# Antibody Fv replacements at the interface with an Anoxybacillus DUF2283 protein

Target, a DUF2283 domain-containing protein from Anoxybacillus: MKEPVKIHYDEECDVLYISFGEPRPSYAEDFEDGVYIRYDMETDALTGVTILDFSKRKNELKNMPWPFTFPTESVNEVVH

Starting Fv, numbered sequentially along each chain: VH: QVQLLESGAELARPGASVKLSCKASGYDFAYYGIQWVRQRPGQGLEWIGAIYPILGLTRYSQKFKGKATLTADTSSSTASMQLSSLASEDSAVYYCARGPQRTIYWGQGTSVTVSS VL: DIQMTQSPSSLSASLGGKVTITCKANQDISNKLAWYQHKPGKGPRLLIYYASNLKSGISSRFSGSGSGRDYSFSISNLEPEDAATYYCLQNYKWPRTFGGGTKLEIK

Predicted complex (target, then binder):
Amino acid sequence: MKEPVKIHYDEECDVLYISFGEPRPSYAEDFEDGVYIRYDMETDALTGVTILDFSKRKNELKNMPWPFTFPTESVNEVVH
Amino acid sequence: QVQLLESGAELARPGASVKLSCKASGYDFAYYGIQWVRQRPGQGLEWIGAIYPILGLTRYSQKFKGKATLTADTSSSTASMQLSSLASEDSAVYYCARGPQRTIYWGQGTSVTVSS
Amino acid sequence: DIQMTQSPSSLSASLGGKVTITCKANQDISNKLAWYQHKPGKGPRLLIYYASNLKSGISSRFSGSGSGRDYSFSISNLEPEDAATYYCLQNYKWPRTFGGGTKLEIK
């Protein structure tokens, strides 16, 4: 089974952080406006996604085939 | 050992569709992006698009929007590209490759020939 | 899309010599540039990433440099196996884009 997917929502900044597995040194690349993919600095494996302005785009995002349930109210942690 | 094994050569008529596959082994397929590149005879390399399997996210070059459709099946560790409405200019060798910045691992290439 | 202008399109050089290939981007790509070797019948081979980092296992005869918009790639002490087509690739923005390629022949 896959490692847990952890989701953290920063309500003050309106940013959603999606993380795969344990935290590790990562770099980010914008995938599209306001959506950033994070990669392991050594291996380029995906370590997470950062979504800016989440409240403005959450309906659009929940229609995608995510491997986890998108929370609709507040998000601190989701485990597979 | 990381390996990307592409499907066999395709012969198609104009207007048809083909689906090319890229089967990965030796790593956790879900956590690495797969990119697609082609080379037409006598031409340079062209970047087609990328897919991130666990996310289902895709990007395409403008030229290939509507032409290529990328999918990934994590249960079989297989990335696929469907090419639609084939024309003679789509005759090329198509490669899959792993990763966004340091694309080290490449498939062997799949030849697609479109002829009337 | 970011355009990559690669020069020259072809060149011929002698064994033991040195060649230099350039790529110019139409905007700053912050060293997000790779160099690939491509031989007929094989997949491309990564040589240099992040403009100047030699990939593990690749000969130190290959080198890369540059910043901003202007990047260079060199092969020293040319060997017969260096005959190939070389490409730069920008990894700064989507979509990724290749340079036009440089076909190197060894005499």

All structures and binding effects described here were inferred by computation rather than observed.

## 1. VL W94V

With VL W94V, binding was expected to stay level with the starting design, which remained the current lead. In CDR-L3, tryptophan had rested against target E29 and F31 and hydrogen-bonded to the target D30 backbone. Valine kept only the F31 contact, suggesting that this nonpolar contact mattered most.

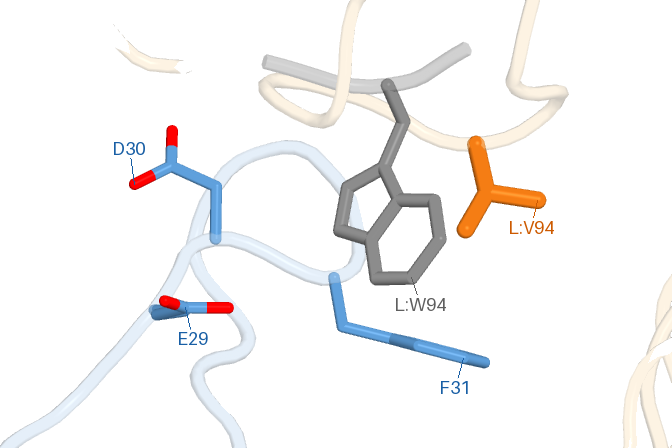
VL W94V beside target E29, D30 and F31, with the old side chain gray, the new one orange and target residues blue. These views use one predicted model apiece and draw its polar contacts as dashes; the description keeps to bonds found in a majority of the models.

## 2. VH L55F

Next to the current lead, VH L55F was predicted to bind worse. This CDR-H2 leucine had nestled among target F20, L46, V49 and W66, whereas phenylalanine reached only F20. The rigid ring probably fitted this hydrophobic pocket poorly.

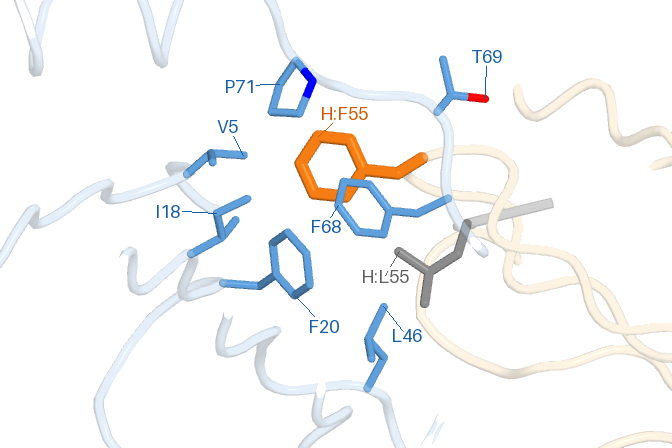
VH L55F with nearby target residues, including F20, L46 and F68.

## 3. VH Y52F

The affinity of VH Y52F was estimated to be higher, and it became the current lead. The CDR-H2 ring still lay against target F31, I37 and Y39, but lost its hydrogen bond to Y39 and its contact with target L46. In such nonpolar surroundings, burying the hydroxyl may have cost more than the bond returned.

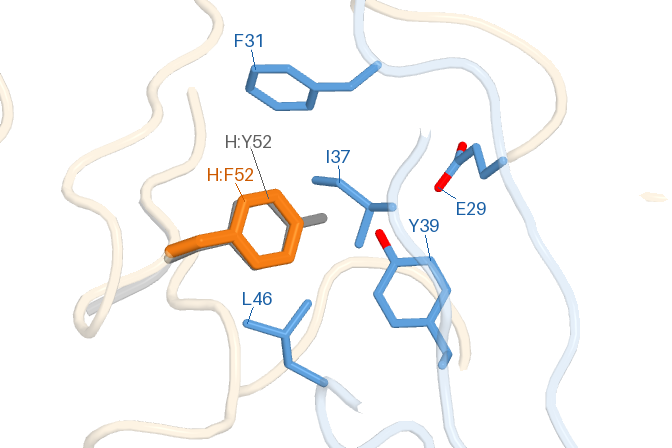
VH Y52F among target F31, I37, Y39 and L46.

## 4. VH P100R

Relative to the current lead, VH P100R was predicted to bind less well. The CDR-H3 proline had touched target Y39. Arginine added a salt bridge to target E29 and a backbone hydrogen bond to target D44, but VL R96 lost its own bridge to E29, and VH R102 its bridge to D44. In this background, the new charge seemed to displace existing pairings.

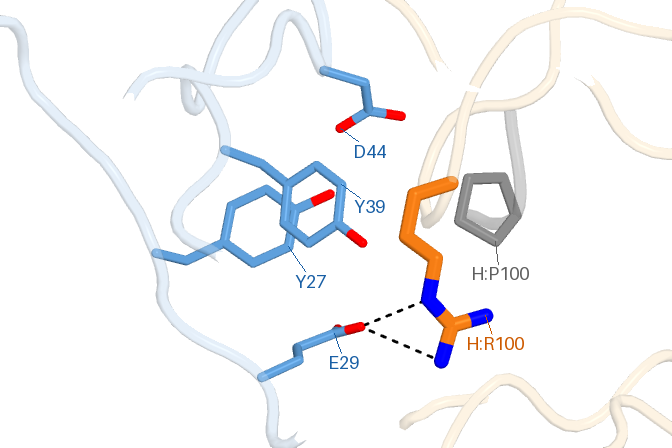
VH P100R with target Y27, E29, Y39 and D44.

## 5. VH I54V + VL W94K

All told, VH I54V + VL W94K was predicted to bind far more weakly. The CDR-H2 valine kept isoleucine's contact with target F20 and added target L46. Lysine retained tryptophan's contacts with target D30 and F31 but lost target E29. These modest shifts did not explain the drop, and neither replacement could be singled out.

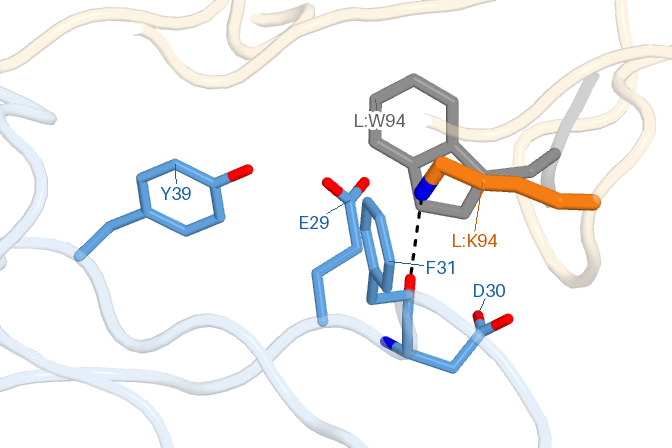
VL W94K beside target E29, D30, F31 and Y39.

## 6. VH L55T

VH L55T was a large predicted setback. No reliable binding arrangement emerged, so its contacts could not be read. Small, polar threonine was presumably a poor substitute for leucine among target F20, L46, V49 and W66.

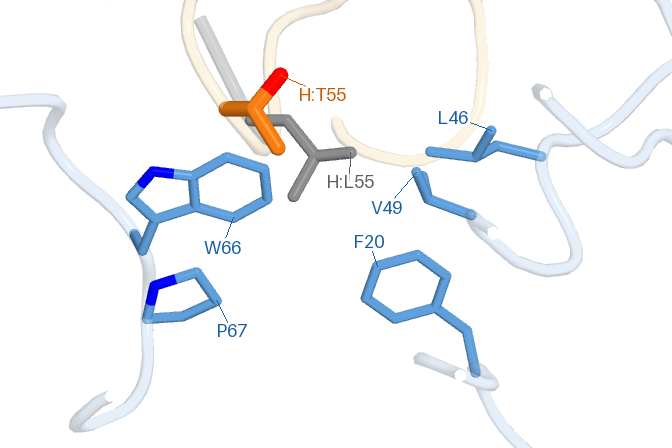
VH L55T, laid onto the earlier design's pose, near target F20, L46, V49 and W66.

## 7. VH Y32S + R102G

With VH Y32S + R102G, binding was expected to fall sharply, and the mutant could not be placed on the target with confidence. The CDR-H1 tyrosine had covered target T43, D44 and A45, while the CDR-H3 arginine had bonded to the target M41 backbone and paired with D44. Both large side chains gripping this loop were removed together, leaving their separate contributions unresolved.

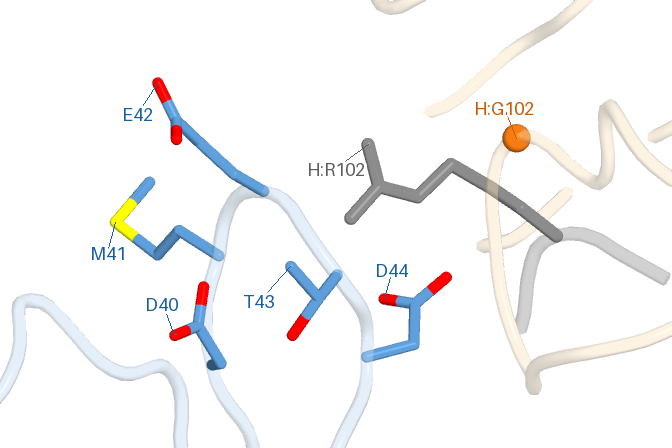
VH R102G beside the target segment from D40 to D44.

## 8. VH T103N

VH T103N was modelled as binding better than the current lead and took its place. The CDR-H3 threonine had made no persistent contact, but asparagine met target D44 and hydrogen-bonded to it, probably because its amide reached farther. VH Y32 also gained a bond to the target T43 backbone, although VH R59 lost one to the target F31 backbone.

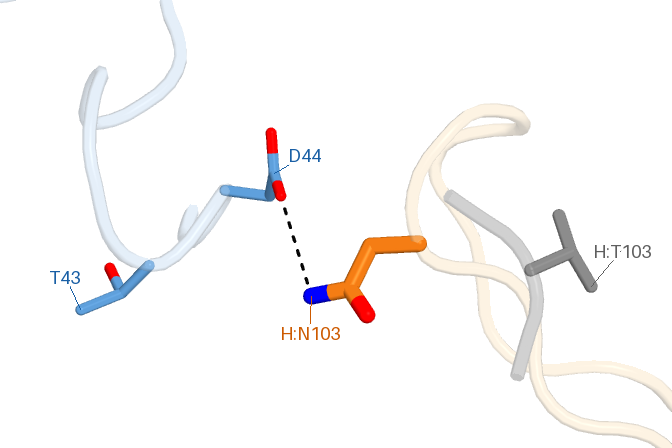
VH T103N next to target T43 and D44.

## 9. VL R96Y

The estimated affinity of VL R96Y was lower than that of the current lead. The CDR-L3 arginine had formed a salt bridge with target E29, which tyrosine only grazed, and VL W94 lost its hold on target E29 and D30. A new hydrogen bond from VL Y50 to E29 apparently could not replace the charge pair.

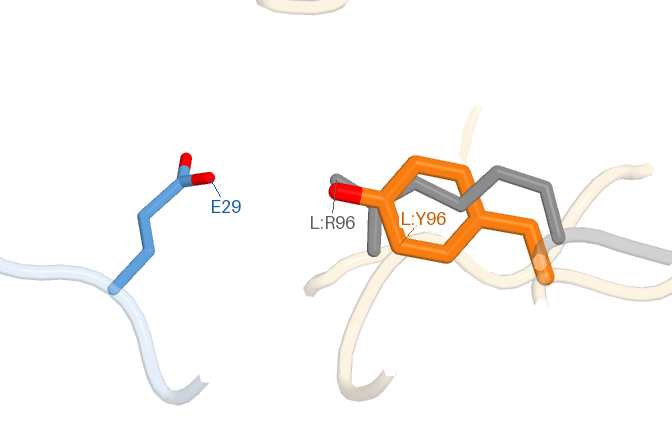
VL R96Y and target E29.

## 10. VH Q101E

VH Q101E was expected to bind about as well as the current lead and was not retained. Neither glutamine nor glutamate held a lasting target contact at this CDR-H3 position, which may explain why the added charge was tolerated.

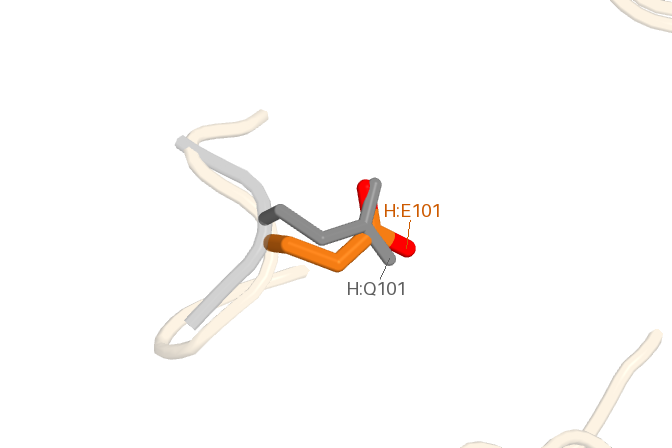
VH Q101E, with no target residue close enough to be drawn.

## 11. VH G56A

Overall, VH G56A was computed to bind much like the current lead, which was kept. Glycine and alanine alike only brushed target P65 from CDR-H2, so the extra methyl group seemed to find little to engage.

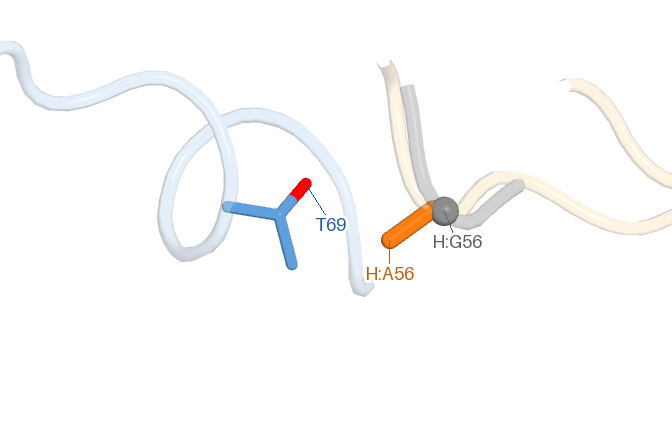
VH G56A with target T69.

## 12. VH P100G

VH P100G amounted to a predicted setback. Proline had rested against target Y39 and D44, whereas glycine scarcely reached D44, and VH R59 lost its salt bridge to target E32. Removing the side chain likely sacrificed contact area and may have loosened CDR-H3.

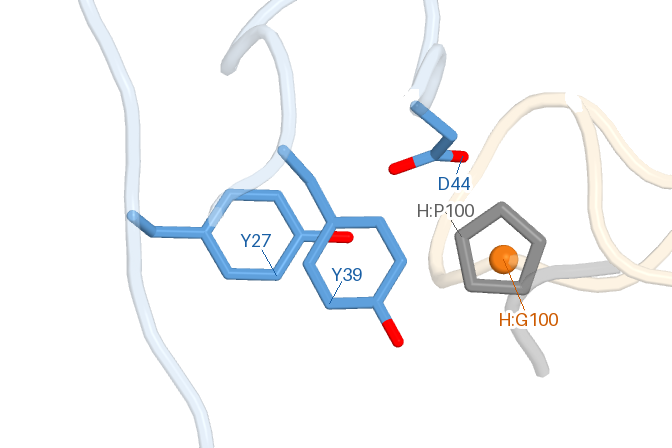
VH P100G near target Y27, Y39 and D44.

## 13. VH L57F

With VH L57F, binding was expected to remain about level, and the current lead stood. Phenylalanine preserved leucine's contacts with target F31, M64 and W66, losing only target P65. This CDR-H2 site appeared more accommodating of a ring than VH position 55.

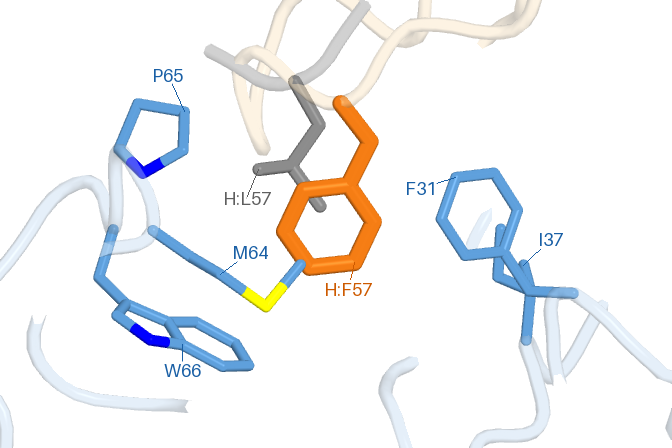
VH L57F among target F31, I37, M64, P65 and W66.

## 14. VH P100R + Q101E

VH P100R + Q101E was predicted to bind about as well as the current lead and was not carried forward. Arginine kept proline's contacts with target Y39 and D44, adding a hydrogen bond to target Y27 and a salt bridge to target E29. Glutamate merely skimmed D44. Losses elsewhere, including bonds from VH Y31 and Y32 to the target backbone, may have offset the gains.

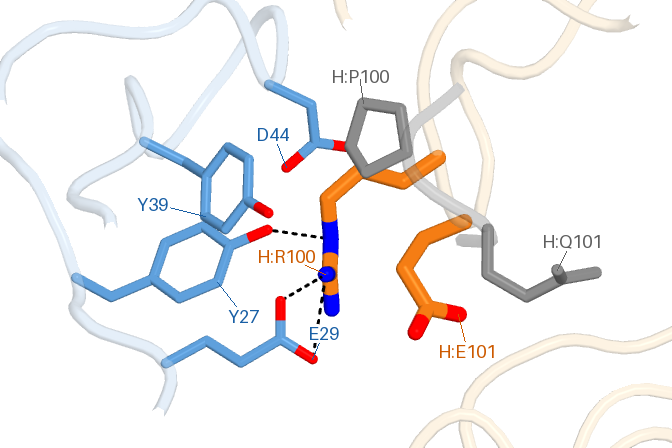
VH P100R + Q101E with target Y27, E29, Y39 and D44.

## 15. VH G33L + P100R

The affinity of VH G33L + P100R was estimated to exceed that of the current lead, which it replaced. Arginine retained proline's contact with target Y39, hydrogen-bonded to target Y27 and formed salt bridges with both target E29 and D44. In CDR-H1, glycine had grazed target L46, while leucine made no sustained contact, so any effect it had was probably indirect.

Unlike in mutant 4, VL R96 kept its bridge to target E29, but the background now also included VH N103. Because G33L was never tested alone, the gain could not be assigned to either replacement.

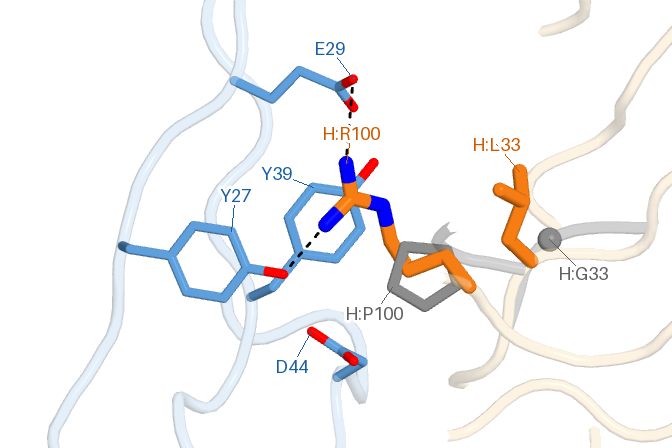
VH G33L + P100R with target Y27, E29, Y39 and D44.

## 16. VH A30F

Compared with the current lead, VH A30F was computed to bind worse. The CDR-H1 alanine had no stable contact, and phenylalanine reached target M1. However, VH L55 lost target V49 and VH L57 lost target W66, suggesting that peripheral bulk disturbed the hydrophobic center of the interface.

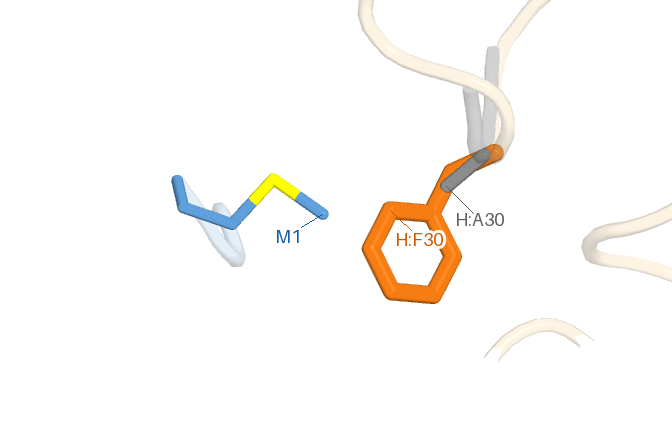
VH A30F beside target M1.

## 17. VH F52V

On balance, VH F52V was predicted to bind more weakly. Valine kept target F31 and I37 but exchanged target Y39 for L46, while VH Y31, Y32 and L55 each lost a contact. The site seemed to need the breadth of an aromatic ring as well as hydrophobicity.

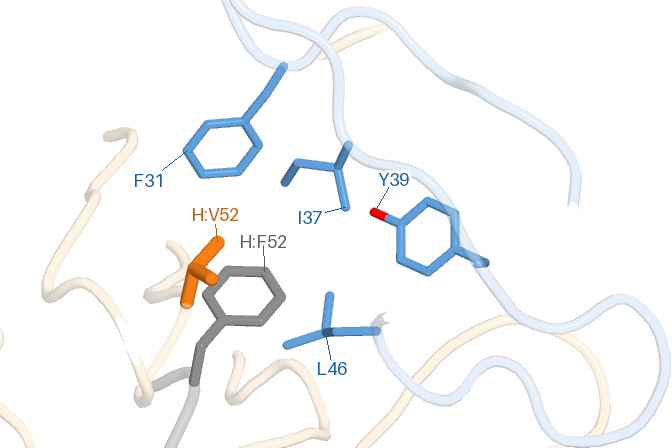
VH F52V among target F31, I37, Y39 and L46.

## The best design and the target's preferences

The best design was mutant 15, carrying VH G33L + Y52F + P100R + T103N. It had a confidently modelled interface and was predicted to bind far better than the starting Fv.

Its sequence was: VH: QVQLLESGAELARPGASVKLSCKASGYDFAYYLIQWVRQRPGQGLEWIGAIFPILGLTRYSQKFKGKATLTADTSSSTASMQLSSLASEDSAVYYCARGRQRNIYWGQGTSVTVSS VL: DIQMTQSPSSLSASLGGKVTITCKANQDISNKLAWYQHKPGKGPRLLIYYASNLKSGISSRFSGSGSGRDYSFSISNLEPEDAATYYCLQNYKWPRTFGGGTKLEIK

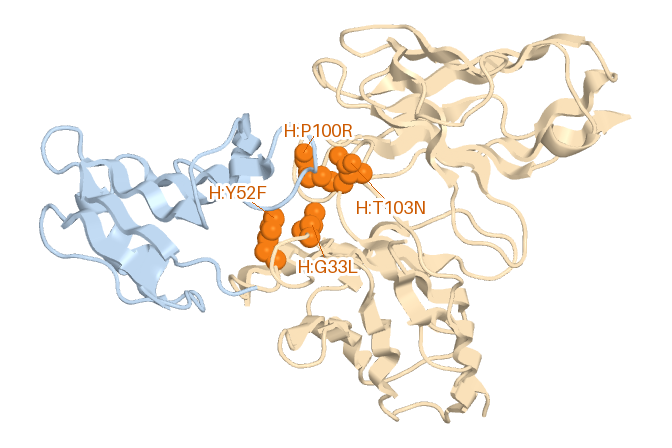
The whole final complex, with the target pale blue, the Fv pale orange and side chains that differ from the start as orange spheres.

The predictions favored a closely fitted hydrophobic CDR-H2, with phenylalanine at VH 52 against target F31, I37 and Y39, and leucine at VH 55 among target F20, L46, V49 and W66. VH 57 accepted leucine or phenylalanine, and VL 94 tryptophan or valine.

Target E29 and D44 favored positive charges and hydrogen-bond donors: arginine at VL 96, asparagine at VH 103, and arginine at VH 100, which improved on proline only when introduced with VH L33 in a design bearing VH N103. VH Y32 and R102 held the target loop from M41 to A45.

The predictions argued against removing those two side chains together, combining VH I54V with VL W94K, or replacing VL R96 with tyrosine. They also disfavored phenylalanine or threonine at VH 55, valine at VH 52, glycine at VH 100 and a bulky ring at VH 30.